User: The target is a RecF/RecN/SMC N-terminal domain-containing protein from Nitrososphaerota, possibly just one domain of it.

Target sequence: MYLLADAKYSEVEMKAKQLSENIEKAREEVEHRKEVWREFLRKLMSEVEPAYIQILKYVDANGKISLRNLEDIEKASLDLYVGFRGVEPVLLDSHTQSGGERIVATLAFLLALQKHVKSPFRAVDEFDVHLDPLNRERMVKMLTATAKADPNVQYIIITPGYINVSDDANVIIVPKRKW

Starting minibinder, 69 residues: MEELKKEIVEELKRASEEGINPTVIIYDEDDEDQYDAILRATIQHAKDSPESDRKLEIIYKNKLIIVVR

The predicted pose of the binder on its target:
């Protein structure tokens, strides 16, 4: 009886040890994949940030990009900073910029991201919905300059309002339907 | 709206062949059919490219959408 009970206890203990080792191996694999993800994000942002800053310069703005809390995927965040007309860049936030300014900065970031995706065609649509005149002008200027700087990509801008572009842009005005 | 779509596709192709950038399409914001035709034309133009892995990137309401072949 004691020998049978001892043998059964040893078998359970060995299985528990195997499970513990398998769990630790899986945890180590997860941690390795998290570090690969962190390095990918750091590298990507090191390439995107200069483009973001350059694009913001088209509209007399400056900015930076910050990654926070990368050790915890659930708390990890990407922070955009922007400052217009010589104002020091501050966190993109509903308390510090107008809604229009936030839209301009967001577009600048998206355009910077686009430079890292191989694509022969890019479209920008509904960028100016409820945008004040100043920021609408910034958006148009920023889009036009970005398109001119990247001649290997066809840029298509779709807008409900007239914009003033240079003579070397292609402008299609869709007639208003009568009724 | 199929006629409008075809006209826009032809203009996008011409601008691409001539190397004219950007192309700006101005539409009536109160006409959803017009908007839909423009969007479909843009997607069709991207699909008509002769290269594999053709992609169209759309920033719509400050979101990036990637359309692939």
């Amino acid at each position: 009886m004691y020998l049978l009970a001892d043998a059964k206890y040893s078998e359970v203990e060995m299985k528990a040890k195997q499970l513990s080792e398998n769990i630790e191996k899986a945890r180590e694999e997860v941690e390795h994949r998290k570090e690969v993800w962190r390095e990918f994000l750091r590298k990507l942002m090191s390439e995107v940030e200069p483009a973001y800053i350059q694009i913001l310069k088209y509209v007399d703005a400056n900015g930076k990009i910050s990654l926070r809390n990368l050790e915890d995927i659930e708390k990890a965040s990407l922070d955009l900073y922007v400052g217009f007309r010589g104002v020091e860049p501050v966190l993109l936030d509903s308390h510090t910029q107008s809604g229009g300014e936030r839209i301009v900065a967001t577009l600048a970031f998206l355009l910077a991201l686009q430079k890292h995706v191989k694509s022969p065609f890019r479209a920008v649509d509904e960028f100016d919905v409820h945008l004040d005149p100043l920021n609408r002008e910034r958006m148009v200027k920023m889009l036009t300059a970005t398109a001119k700087a990247d001649p290997n990509v066809q840029y298509i801008i779709i807008t409900p309002g007239y914009i003033n572009v240079s003579d070397d842009a292609n402008v299609i005005i869709v007639p208003k339907r009568k009724w | 709206m199929e006629e409008l779509k075809k006209e826009i596709v032809e203009e996008l192709k011409r601008a691409s062949e001539e190397g004219i950038n950007p192309t700006v399409i101005i539409y009536d914001e109160d006409d959803e059919d017009q908007y839909d035709a423009i969007l479909r034309a843009t997607i069709q133009h991207a699909k008509d490219s002769p290269e594999s892995d053709r992609k169209l990137e759309i920033i719509y309401k400050n979101k990036l959408i990637i359309v692939v072949r």

How does the binder sit?

Expert: Its first strand, residues 23 to 26, runs between the target strands carrying I157 and I172, pairing with both backbones. Its second strand pairs with target F121 to D125, and its helices rest on nearby side chains. All structures and binding effects here are computed estimates, with no experimental test behind them.

User: What happens with K55M and I58V?

Expert: Predicted binding is about the same, so the start remains the working design. In the binder's loop, M55 keeps the backbone hydrogen bond to target S119 and adds contact with V117. On the second strand, valine touches target A123 just as isoleucine does.

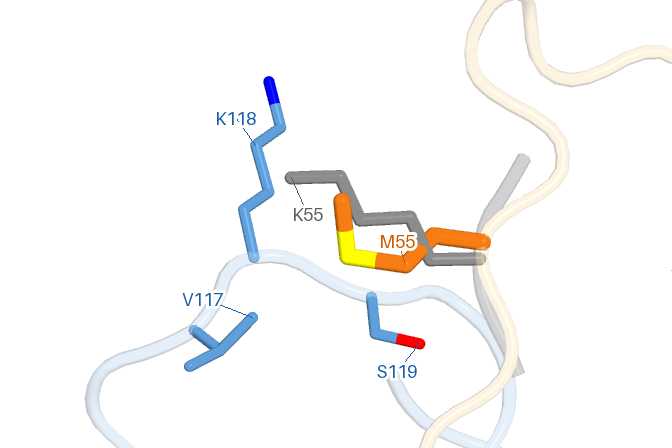
K55M beside target V117, K118 and S119, with the old side chain gray, the new one orange and target residues blue. Here and below, any dashes link polar atoms that lie close in one sampled model; the text counts only contacts that most of the models share.

User: And I25T with D33Y?

Expert: This mutant is expected to be a far weaker binder, and it has no reliable modeled placement. Binder I25 lies against target I172, while D33, in the second helix, forms a salt bridge with target R177. Losing either nonpolar bulk or the charge pair could be responsible.

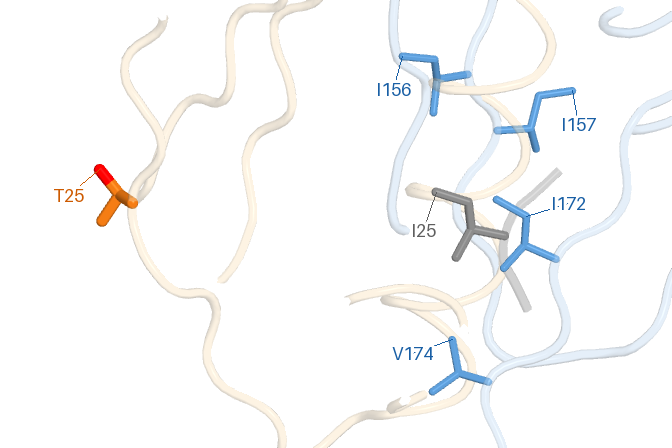
I25T, overlaid on the working design's pose, near target I156, I157, I172 and V174.

User: What about M1E and N21K?

Expert: The pair ranks worse. The binder's first residue loses contact with target R177, despite its new opposite charge. Loop residue N21 hydrogen-bonds to the target backbone at A147, V153 and Y155, whereas lysine reaches toward D167 to N170 instead. The short amide may fit better, though either substitution could carry the cost.

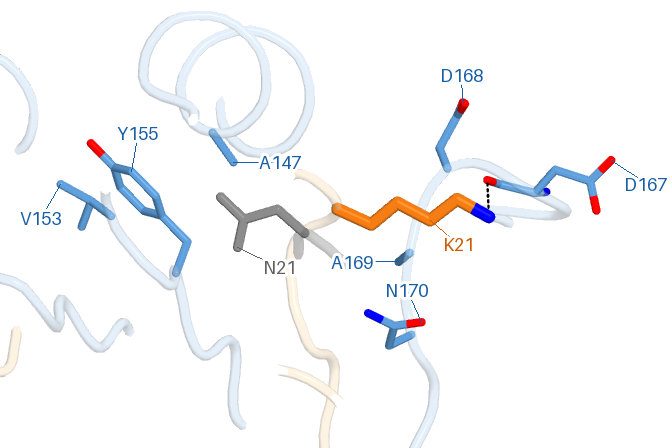
N21K among target A147, V153, Y155 and D167 to N170.

User: How does P22L fare?

Expert: Its ranking is essentially unchanged. Just before the binder's first strand, leucine meets the same target residues as proline, A147, Y155, I157 and A169, and keeps the backbone pairing with N170. Either nonpolar shape seems to fit.

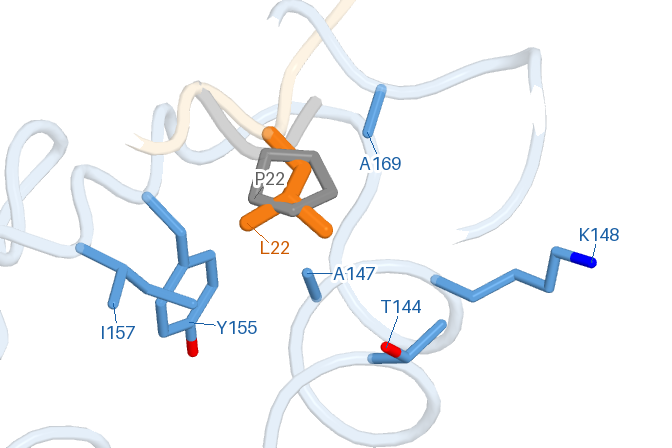
P22L near target A147, Y155, I157 and A169.

User: And A46M?

Expert: It is predicted to bind about as well. Alanine in the binder's second helix touches target F121, but the longer methionine finds no lasting partner, which suggests this small contact is dispensable.

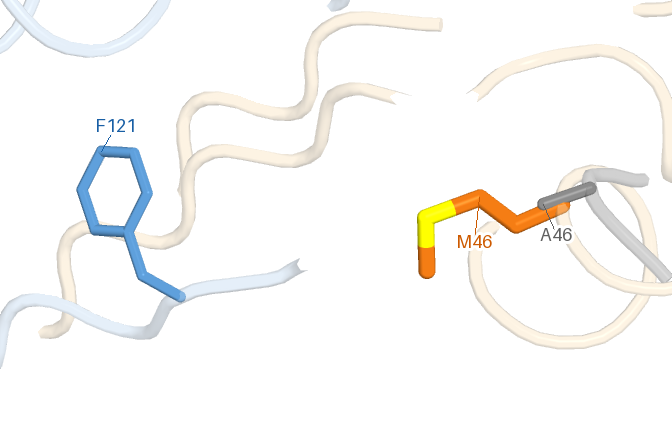
A46M beside target F121.

User: What does Y60F do?

Expert: Predicted binding holds steady. The ring on the binder's second strand stays against target D125 and loses contact with E126. The tyrosine hydroxyl apparently contributes little.

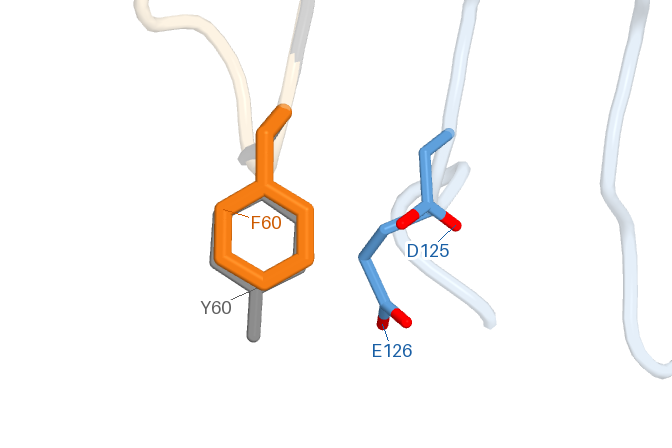
Y60F beside target D125 and E126.

User: What about I58H?

Expert: It ranks level with the working design. Histidine keeps the contact with target A123 and adds a hydrogen bond to D125. The cost of pulling polar groups away from water may offset that bond.

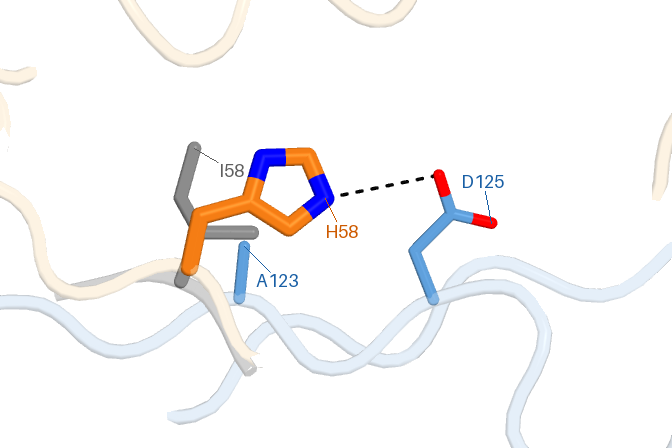
I58H beside target A123 and D125.

User: How about I26V with T42F?

Expert: Predicted binding is weaker. On the binder's first strand, valine keeps the backbone pairing but no longer reaches target Y162 and I173. In the second helix, phenylalanine presses against target F121, A123 and I156, where threonine makes only glancing contact. Lost packing at 26 or crowding at 42 could explain it.

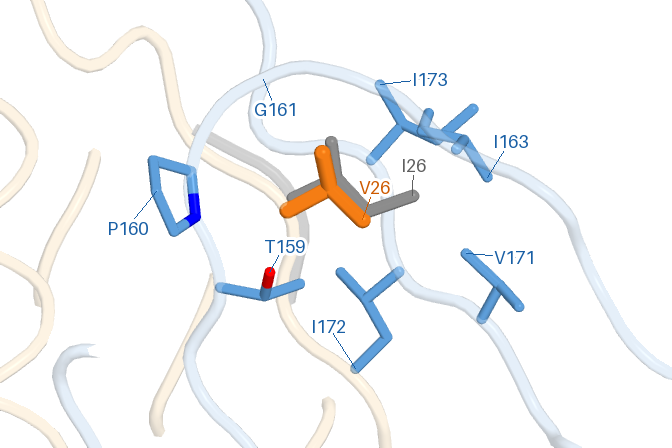
I26V near target I163, V171, I172 and I173.

User: And N21I with E57W?

Expert: This mutant is predicted to bind far worse. Isoleucine cannot make N21's side-chain hydrogen bonds and lies by target D168 and A169. On the binder's second strand, tryptophan retains only contact with target Q114, losing the R122 salt bridge and the backbone pairing with F121 and A123. Both sites are disturbed, so neither can be singled out.

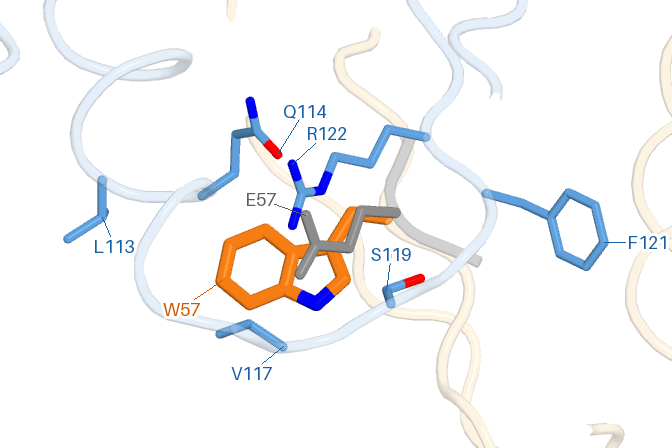
E57W near target Q114, V117, S119, F121 and R122.

User: What does R54A change?

Expert: The ranking barely moves. This binder loop arginine has no consistent target partner, and alanine's new contact with target P120 seems to add little.

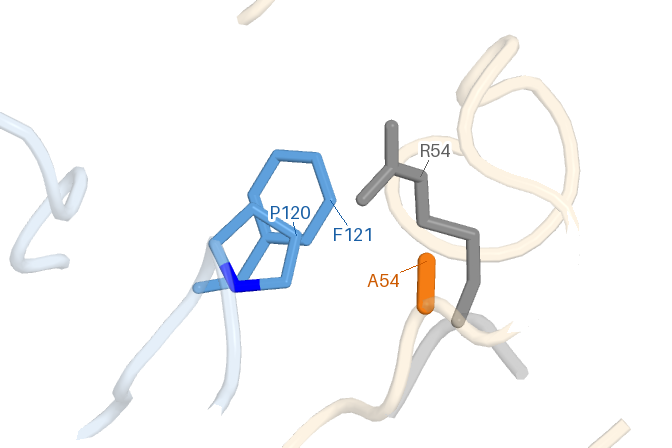
R54A near target P120 and F121.

User: And D28S?

Expert: It is expected to be a comparable binder. Aspartate, just past the binder's first strand, rests against target K176, while serine only grazes it. The negative charge appears unnecessary.

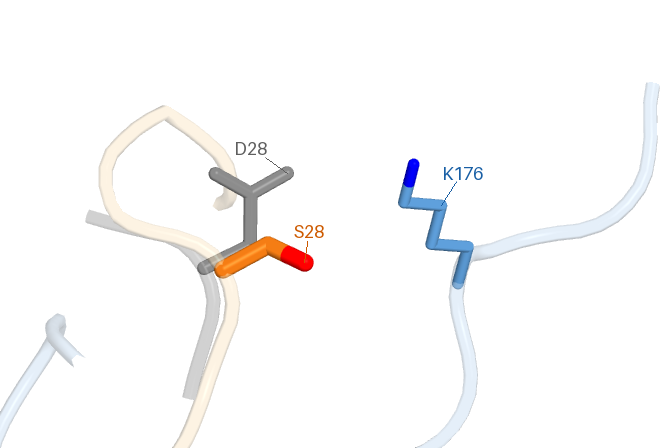
D28S beside target K176.

User: What about I25V with I59E?

Expert: The pair ranks far worse. Binder V25 preserves the strand pairing and contact with target I172. Binder I59 nestles among target L107, L110, L111, Q114 and V124 and pairs with the backbone of A123 and D125, and glutamate loses all of this. A charge in that largely nonpolar pocket is the likelier cause, though it is not tested alone.

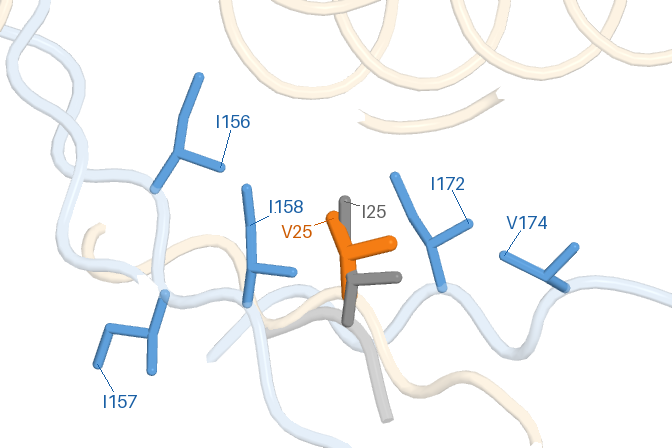
I25V near target I156, I157, I158, I172 and V174.

User: How does P22L do alongside I38M?

Expert: Together they are predicted to bind worse. Binder L22 keeps its neighbors and adds target T144. Since P22L alone is neutral, suspicion falls on I38M in the second helix, or on the combination. Methionine still touches target I158, so the contacts do not explain the drop.

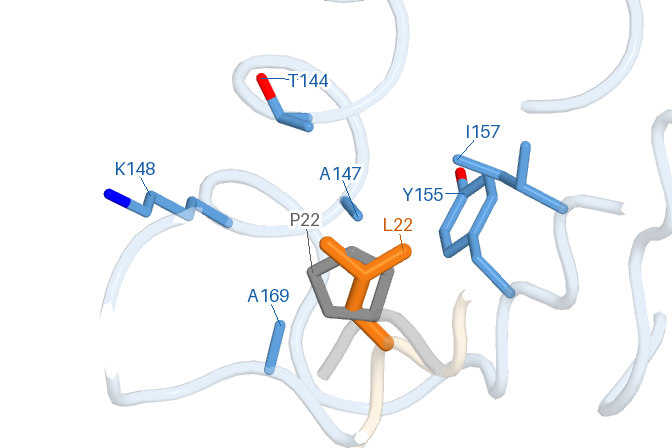
P22L near target T144, A147, Y155, I157 and A169.

User: And Y35H?

Expert: Predicted binding is stronger, and this mutant becomes the working design. From the binder's second helix, histidine keeps tyrosine's hydrogen bond to target D125 and also touches E126. A smaller polar ring, able to carry positive charge, may suit this acidic patch.

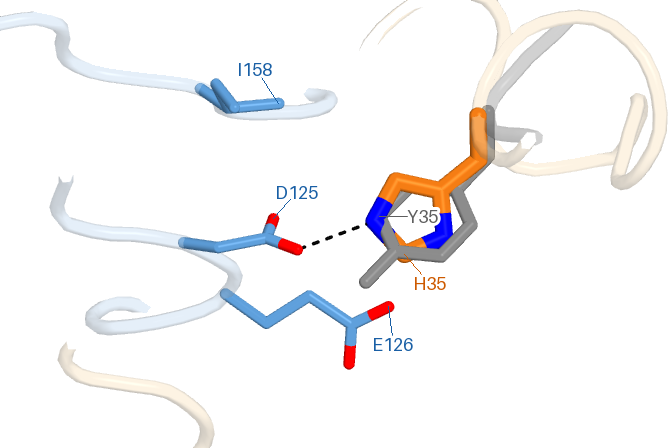
Y35H near target D125, E126 and I158.

User: What about I26L with I58L?

Expert: It ranks about even with the Y35H working design. Binder L26 trades target Y162 for I163 and V171, keeping I173 and the backbone pairing. Binder L58 still touches target A123. These similarly sized nonpolar side chains seem interchangeable here.

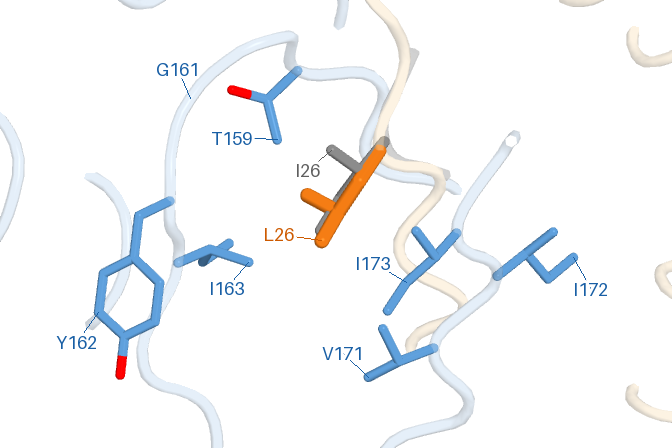
I26L near target Y162, I163, V171 and I173.

User: And T23S with E57A?

Expert: This mutant is expected to be a stronger binder and becomes the working design, retaining H35. Binder S23 keeps its strand pairing and hydrogen bond to target N170, while giving up contact with I172. Binder A57 loses the salt bridge to target R122, but its backbone now bonds to Q114 and F121 as well as A123. Smaller side chains may let the strands settle better, though the credit cannot be divided.

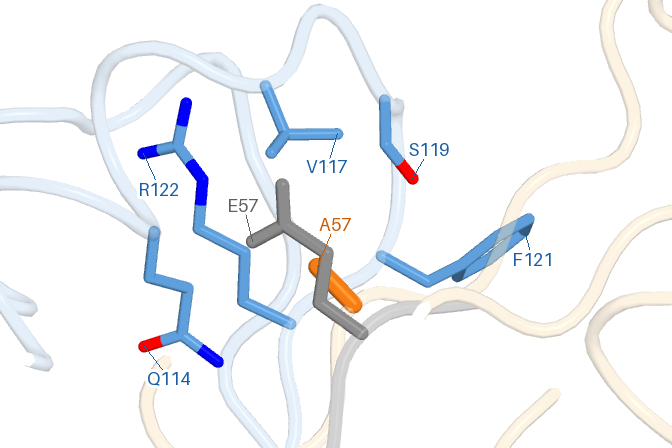
E57A near target Q114, V117, S119, F121 and R122.

User: What happens with E51D and K63L?

Expert: Predicted binding is far weaker, with no dependable bound arrangement. In the working design, binder loop residue E51 touches target P120, and K63 on the third strand just brushes target L110. Such light contacts do not explain so large a loss.

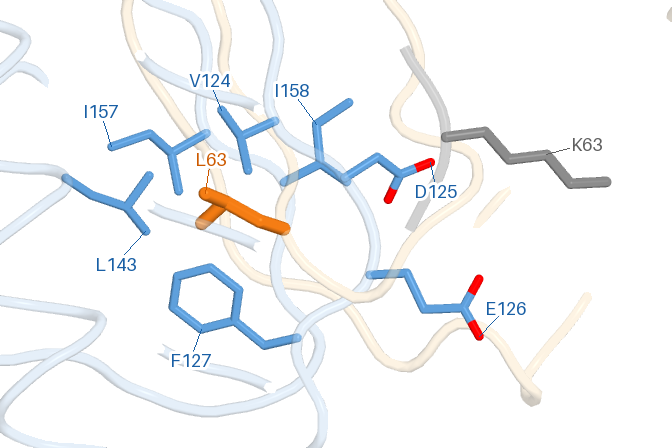
K63L, overlaid on the working design's pose, with target V124 to F127, L143, I157 and I158.

User: And P22L with R54E?

Expert: The ranking is much the same, so neither is kept. Binder L22 again adds target T144 to proline's neighbors, and E54 touches target P120, as alanine does there. Both positions appear tolerant.

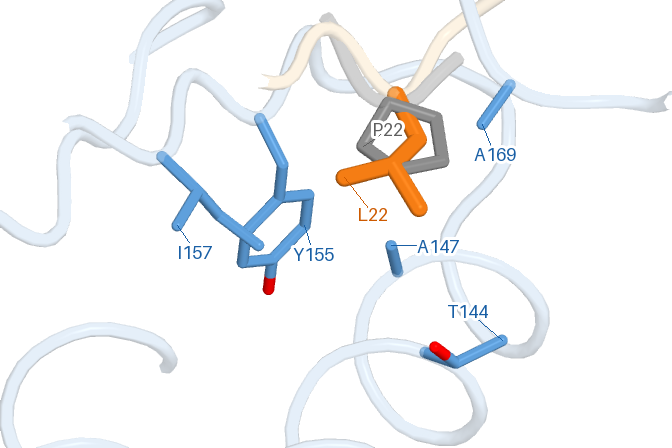
P22L among target T144, A147, Y155, I157 and A169.

User: Which design is best overall, and what does this target want?

Expert: The design carrying T23S, Y35H and E57A ranks best, ahead of the start, and its interface is confidently modeled.

Final sequence: MEELKKEIVEELKRASEEGINPSVIIYDEDDEDQHDAILRATIQHAKDSPESDRKLAIIYKNKLIIVVR

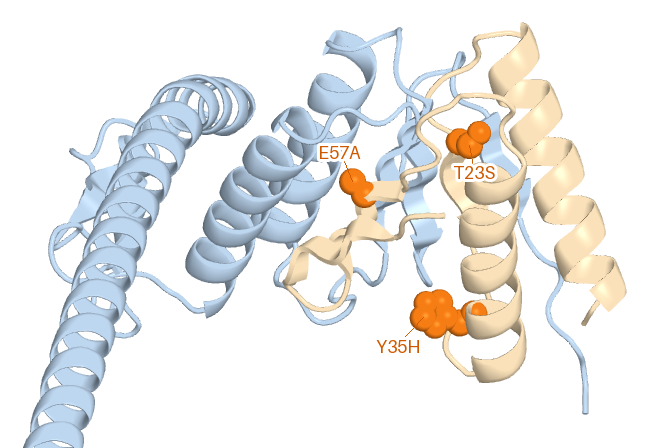
The final complex, with the target pale blue, the binder pale orange and side chains that differ from the start as orange spheres.

The predictions favor backbone pairing along binder residues 23 to 26 and 57 to 59, supported by nonpolar side chains: I59 in the pocket by target L107, L110 and L111, I25 against I172, isoleucine or leucine at 26 against I173, and I38 against I158. They favor histidine at binder 35 beside target D125, and serine at 23 together with alanine at 57. The preferred designs also retain N21 against the target backbone and D33 opposite target R177. Binder positions 22, 28, 46, 54, 55, 58 and 60 tolerate the replacements tried.

The predictions argue against charge at 59, tryptophan at 57, lysine or isoleucine at 21, and methionine at 38, as well as the combinations I25T with D33Y, I26V with T42F, and E51D with K63L. All these warnings come from paired substitutions, so blame for any single one remains uncertain.